The target is a type VI secretion protein from Pseudomonadaceae.

Target sequence: MVTVSACSSQREAPPAPPADDAQVLAEHTFDEGLRAYEAGNYYLAEQTFLSPAIWRADAQVQLKALKYLAFSYCVTERPIQCRFAFDRALQIDPTFHPGTAEASHPLWGPVFVQAARR

Starting binder sequence: SEVLALIKKLKALIEEQMKNGIDQDKLAEEIKLLDQIMEKSPDLRGKASRLKELVEWAFNNADGEEKIQRRTLSIMARMASRIEQKAKALEQ

Modelled complex:
Amino acid sequence: MVTVSACSSQREAPPAPPADDAQVLAEHTFDEGLRAYEAGNYYLAEQTFLSPAIWRADAQVQLKALKYLAFSYCVTERPIQCRFAFDRALQIDPTFHPGTAEASHPLWGPVFVQAARR
Amino acid sequence: SEVLALIKKLKALIEEQMKNGIDQDKLAEEIKLLDQIMEKSPDLRGKASRLKELVEWAFNNADGEEKIQRRTLSIMARMASRIEQKAKALEQ
């Protein structure tokens, strides 16, 4: 079938990294975002967790990124965006939970409870 | 001002714990400082109350994982700086 030929007009993108490297890149990108979050640079953490590289990874990396994306939104007084990140995590995995030690955290705990009610 | 002096003391306690680890006596003092800030400045009450909730949570989780404690201290530091920013804006 010529579906490969039909896609040729959009092949100006840089070469994608190998699939194993795509997962490794996503894990590295998550680690960069987590370091930014832990340094208190919540806007850099947000930017990093929204990287397309994250969304090429497996569900585990995506869920961790959404967790800290939500935390970054809630810490910066953006509860609507915080809620949407939790909603997205629950769409990927309905059993998603931010972690027992952090679930009662006052900045995002109430927001997660609202998202999980659905 | 008196409110800004209280916020400076609050920030110093948080910064010390970022260097030396969580200290429940320092967290208890932060609660006292935040109560004074809220009493003296109703306009700061919302932000100060939210930080107080986090400080109380940290107090109740002081024997928890060090990584979570470090993140919580970092968040407390940001919230204290945001309170300071609002306090300075209110005095202008």

All structures and effects on binding here are a model's predictions, presumably reasonable but not measured.

The first variant carries K67N, in helix 4 of the binder, and predicted binding is reduced. K67 only grazes the target's E38, yet with asparagine the model cannot place the binder with confidence. So faint a contact explains little, although lysine's positive charge may help near the acidic E38. The starting design remains the parent, the design on which the next change is made.

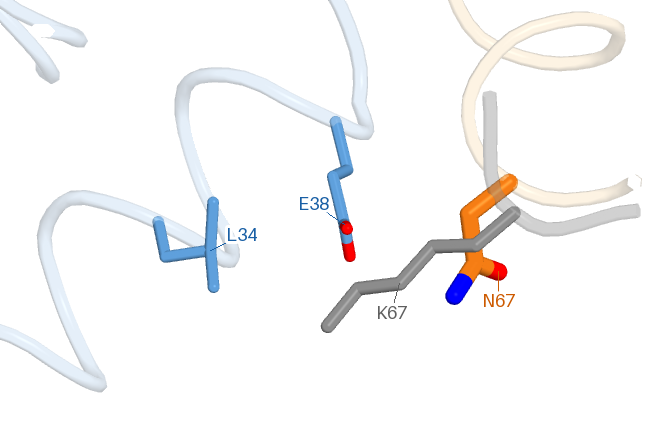
K67N near target L34 and E38, with the old side chain in gray, the new one in orange and the target's residues in blue. These views use one predicted model apiece and draw its polar contacts as dashes; the discussion ignores those that don't recur across predictions.

R50Y, in helix 3, is predicted to diminish binding sharply. The parent's arginine lies against L107 in a target loop, while the tyrosine variant has no reliable bound position. A rigid, neutral ring is apparently a poor substitute for a long, flexible, charged side chain here, and R50 stays.

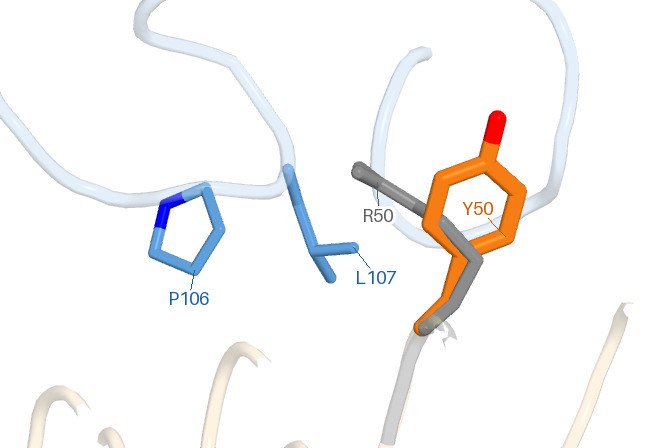
R50Y, with the variant laid onto the parent's pose beside target P106 and L107.

With L54V, also in helix 3, predicted binding is improved. Leucine rests against the target's H105 and P106; valine keeps H105 and meets L107 in place of P106. Both side chains are hydrophobic, but valine is shorter, which may let this target loop settle more comfortably against the helix. The variant becomes the parent.

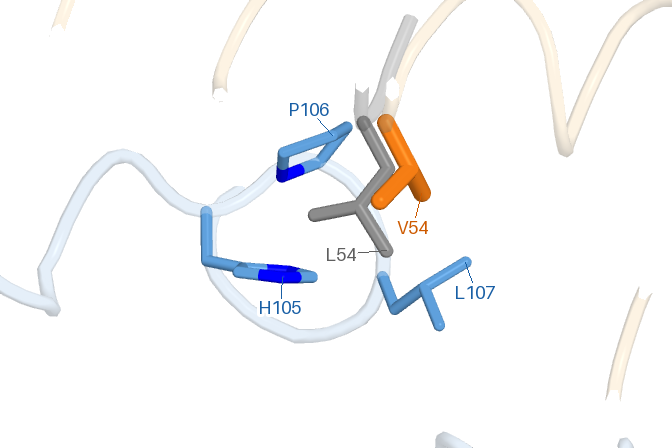
L54V and the target's H105, P106 and L107.

E53A is predicted to boost binding greatly. Alanine touches the target's P106 just as glutamate does, and the gains appear elsewhere: binder R50 now lies against target E77 and forms a salt bridge with it, and binder S74 hydrogen-bonds to the backbone of target E38. Proline offers no partner for a negative charge, so a small nonpolar neighbor plausibly suits it better and lets the whole binder seat more snugly. E53A is carried forward alongside L54V.

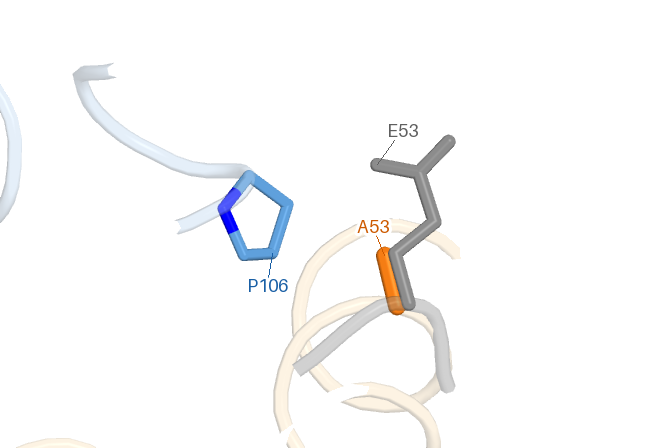
E53A next to target P106.

Changing I68 to lysine, I68K, makes the design much less likely to bind, by the model. In helix 4, isoleucine sits against the target's A101 and E102, whereas lysine hardly reaches E102 and forms no salt bridge despite its opposite charge. Binder W57 gains contact with target A101, but R50 loses its packing against target E77, V54 its contact with target H105, and S74 its hydrogen bond. Such scattered losses suggest that the binder shifts as a whole. The change is dropped.

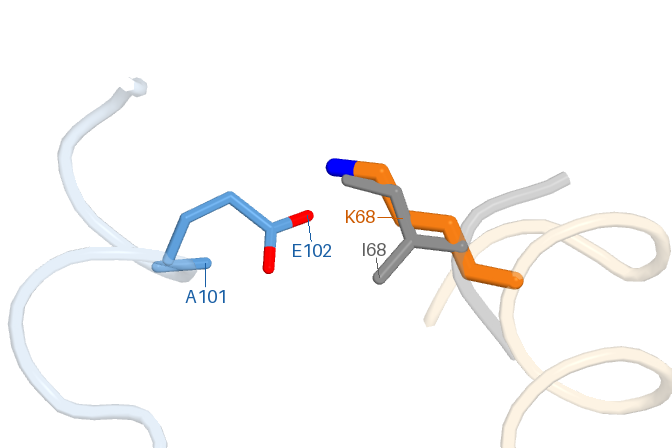
I68K beside target A101 and E102.

R78G leaves predicted binding essentially unchanged. The arginine, in helix 4, leans on the target's Y42 and T76, and glycine makes no lasting contact. Since the entire side chain can go at little cost, arginine probably contributes little overall here: a residue can touch the target without helping much. The parent is kept.

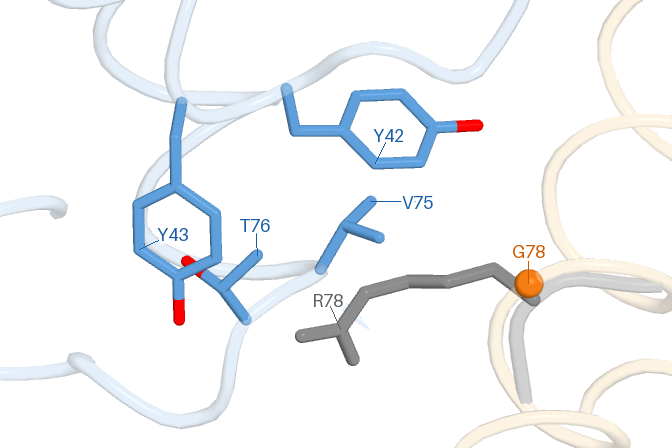
R78G with target Y42, Y43, V75 and T76.

Predicted binding falls steeply with A53W. Alanine fits against the target's P106, but with tryptophan the model finds no convincing arrangement of the complex. The likely reason is space, as a large double ring at a close approach between helix and loop would push the two apart. A53 is retained.

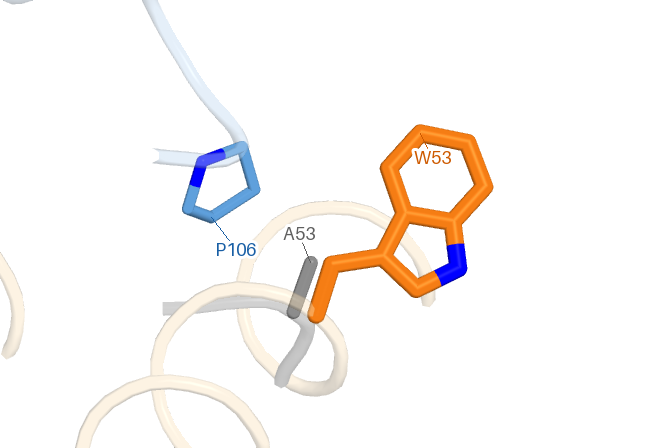
A53W beside the target's P106.

The R50I variant is far less likely to bind, according to the model. In the current parent, R50 lies along target E77, forms a salt bridge with it and donates a hydrogen bond to the backbone of target C74. Isoleucine's side chain can make neither polar interaction, which may be why the variant has no dependable pose. The parent stands.

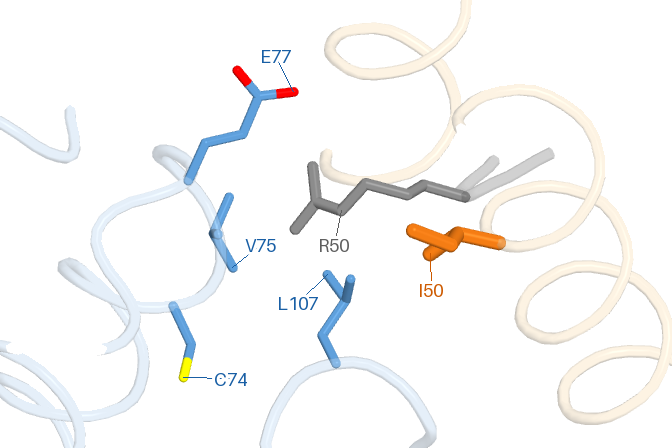
R50I among target C74, V75, E77 and L107.

R50H also strongly reduces predicted binding. Arginine's links to target C74 and E77 give way to a complex whose arrangement is uncertain. Histidine can form hydrogen bonds, but it is shorter and mostly uncharged at neutral pH. Taken with tyrosine and isoleucine, it suggests that this position needs arginine's combination of reach and charge, so R50 is kept.

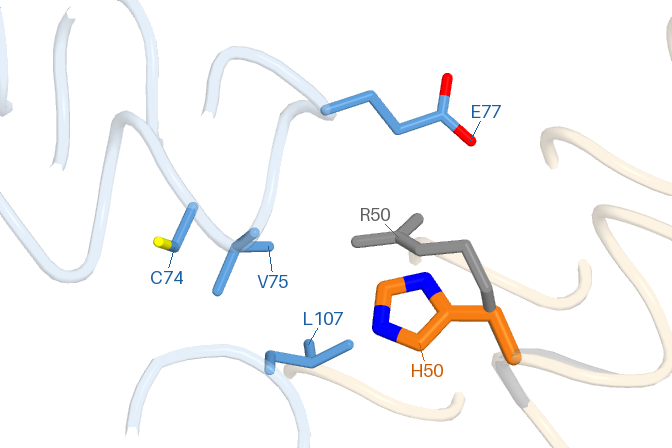
R50H, with the variant superimposed on the parent's pose, near target C74, V75, E77 and L107.

A53Y is predicted to diminish binding severely. Where alanine sits against target P106, tyrosine leaves the model unsure how the binder docks. Both aromatic residues tried here fare badly, and glutamate also trails alanine by a wide margin, so small size is the simplest explanation covering them all. Alanine stays.

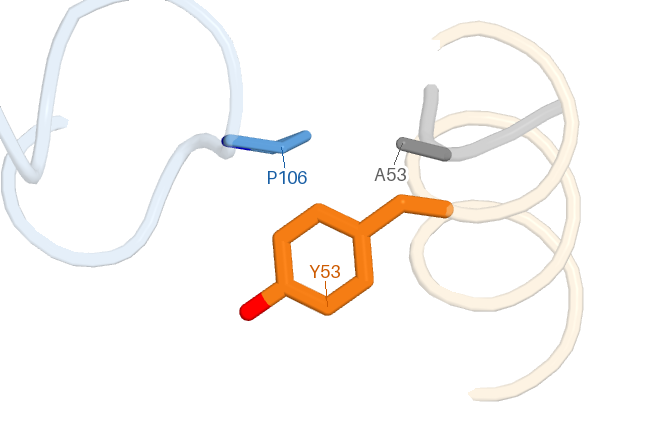
A53Y shown with target P106.

With I68T, predicted binding is about the same. Threonine gives up isoleucine's contacts with target A101 and E102. Binder W57 picks up packing and a backbone hydrogen bond at A101, while V54 loses target H105 and binder R71 loses its salt bridge to E102. These shifts may roughly cancel. Isoleucine's packing thus looks dispensable, and the penalty for I68K probably comes from lysine's own length or charge. The parent keeps I68.

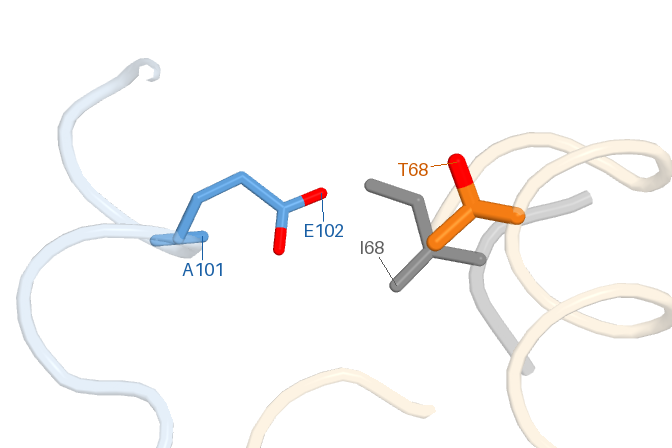
I68T near the target's A101 and E102.

K47R, in helix 3, makes no appreciable difference to predicted binding. Arginine forms a salt bridge with target E77 just as lysine does, although the binder's nearby R50 no longer packs against that glutamate. Either positive side chain seems to serve, and the change is not carried forward.

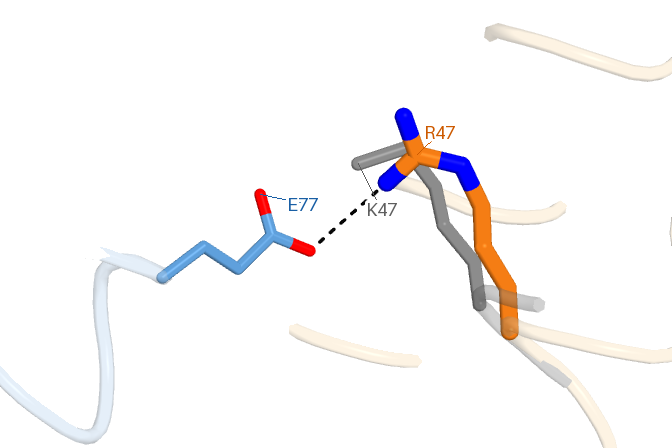
K47R and target E77.

R78F gives a large boost to predicted binding. Phenylalanine keeps arginine's contacts with target Y42 and T76 and adds Y43 and V75. Tyrosine rings and a valine present a largely nonpolar surface, which should suit an aromatic ring better than a charged group. This also fits the neutral result for glycine: arginine apparently makes poor use of the patch, so a position that tolerates losing its side chain can still have much to offer. This variant is the new parent.

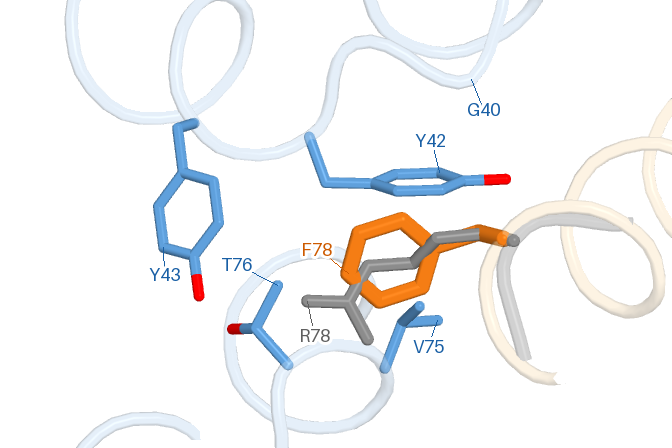
R78F with the target's G40, Y42, Y43, V75 and T76.

The model rates S74K, in helix 4, about as likely to bind as the parent. Serine's hydrogen bond to the backbone of target E38 is replaced by lysine's contact with target A39, and binder W57 gains packing against target S104. Either the hydrogen bond is worth little or the new contacts make up for it. S74 is retained.

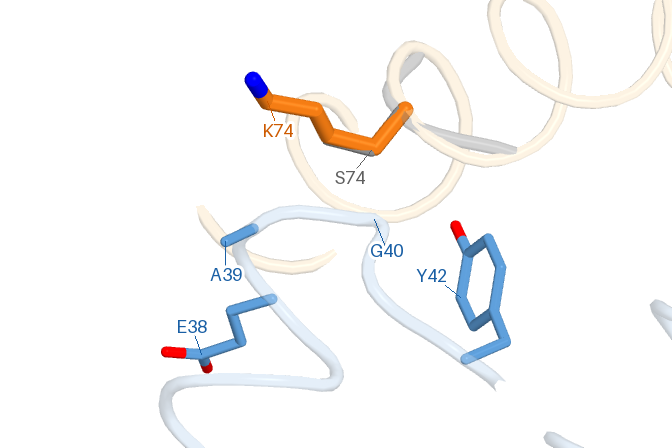
S74K beside target E38, A39, G40 and Y42.

S74N likewise leaves predicted binding unchanged. Asparagine's amide takes over the hydrogen bond that serine's hydroxyl makes to the backbone of target E38. With serine, lysine and asparagine all faring alike, the position appears to accept polar side chains of quite different lengths. The parent stays as it is.

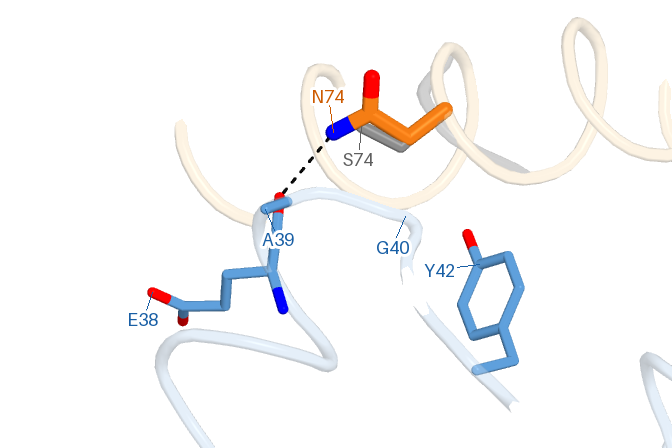
S74N beside target E38, A39, G40 and Y42.

Predicted binding holds steady with I75M. Like isoleucine, methionine nestles against the target's Y42, V75 and W108, and its backbone keeps a hydrogen bond to Y42. Binder V54 loses contact with target H105 and binder R71 its salt bridge with target E102, at no evident net cost. This hydrophobic site seems to take either a branched or a flexible nonpolar side chain. The parent keeps I75.

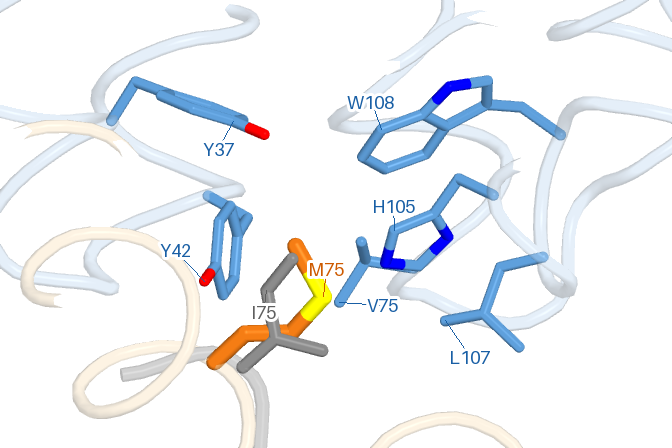
I75M among target Y37, Y42, V75, H105, L107 and W108.

K47Y is predicted neither to boost nor to diminish binding noticeably. Tyrosine lies against target E77 in place of lysine's salt bridge. Binder R50 loses its packing there, while binder R82 forms a new salt bridge with E77. Another positive residue can evidently reach this glutamate, which may be why the charge at position 47 is expendable. The change is not adopted.

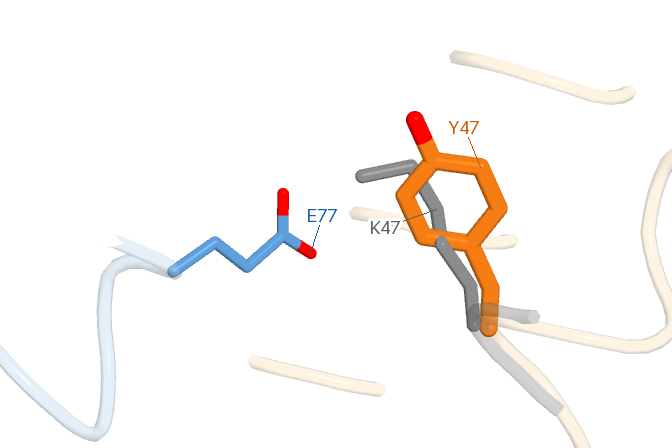
K47Y next to the target's E77.

For V54S, predicted binding is about level with the parent's. Valine's nonpolar contacts with target H105 and L107 are exchanged for a hydrogen bond from serine to H105, and binder W57 gains packing against target S104. As valine outdoes leucine and serine matches valine, compact size may matter more here than hydrophobicity. V54 stays.

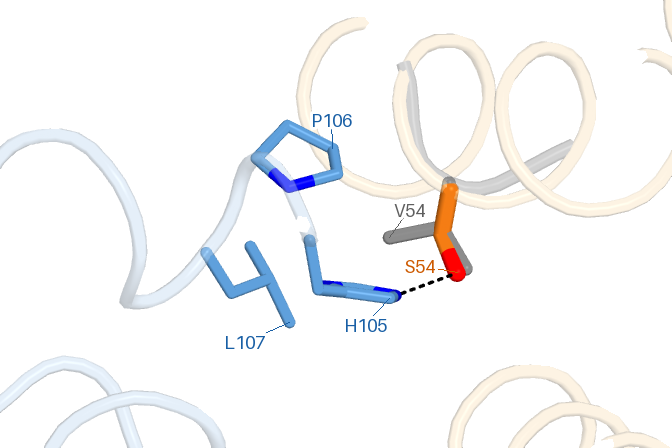
V54S with target H105, P106 and L107.

The best design overall combines L54V, E53A and R78F. Its modelled interface is confident, and its predicted binding is greatly improved over the start.

Final binder sequence: SEVLALIKKLKALIEEQMKNGIDQDKLAEEIKLLDQIMEKSPDLRGKASRLKAVVEWAFNNADGEEKIQRRTLSIMAFMASRIEQKAKALEQ

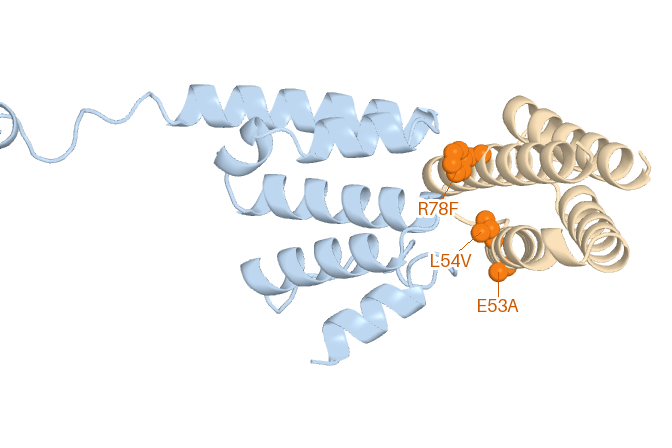
The whole final complex, with the target in pale blue, the binder in pale orange and the side chains changed by E53A, L54V and R78F as orange spheres.

The predictions favor a binder that meets this target with helices 3 and 4. On helix 3, they call for arginine at position 50, reaching the target's E77 and the backbone of C74. Facing the target loop from S104 to L107, they prefer small side chains: alanine at 53, and valine or serine at 54. Binder W57 covers H105 and P106 of that loop and hydrogen-bonds to S104, though no variant tests it.

On helix 4, the model favors phenylalanine at 78, against the target's Y42, Y43, V75 and T76, and accepts either isoleucine or methionine at 75, against target Y42, V75 and W108. Binder R71 forms salt bridges with target E38 and E102, M79 touches target L107, and R82 hydrogen-bonds to target Y43; their importance is inferred from contacts alone. Binder positions 47 and 74 tolerate the substitutions tried, and 68 accepts threonine.

The choices to avoid in the binder, by these predictions, are tyrosine, isoleucine or histidine at 50, glutamate or a bulky aromatic at 53, leucine at 54, asparagine at 67 and lysine at 68. Arginine or glycine at 78 leaves much of the target's nonpolar patch unused.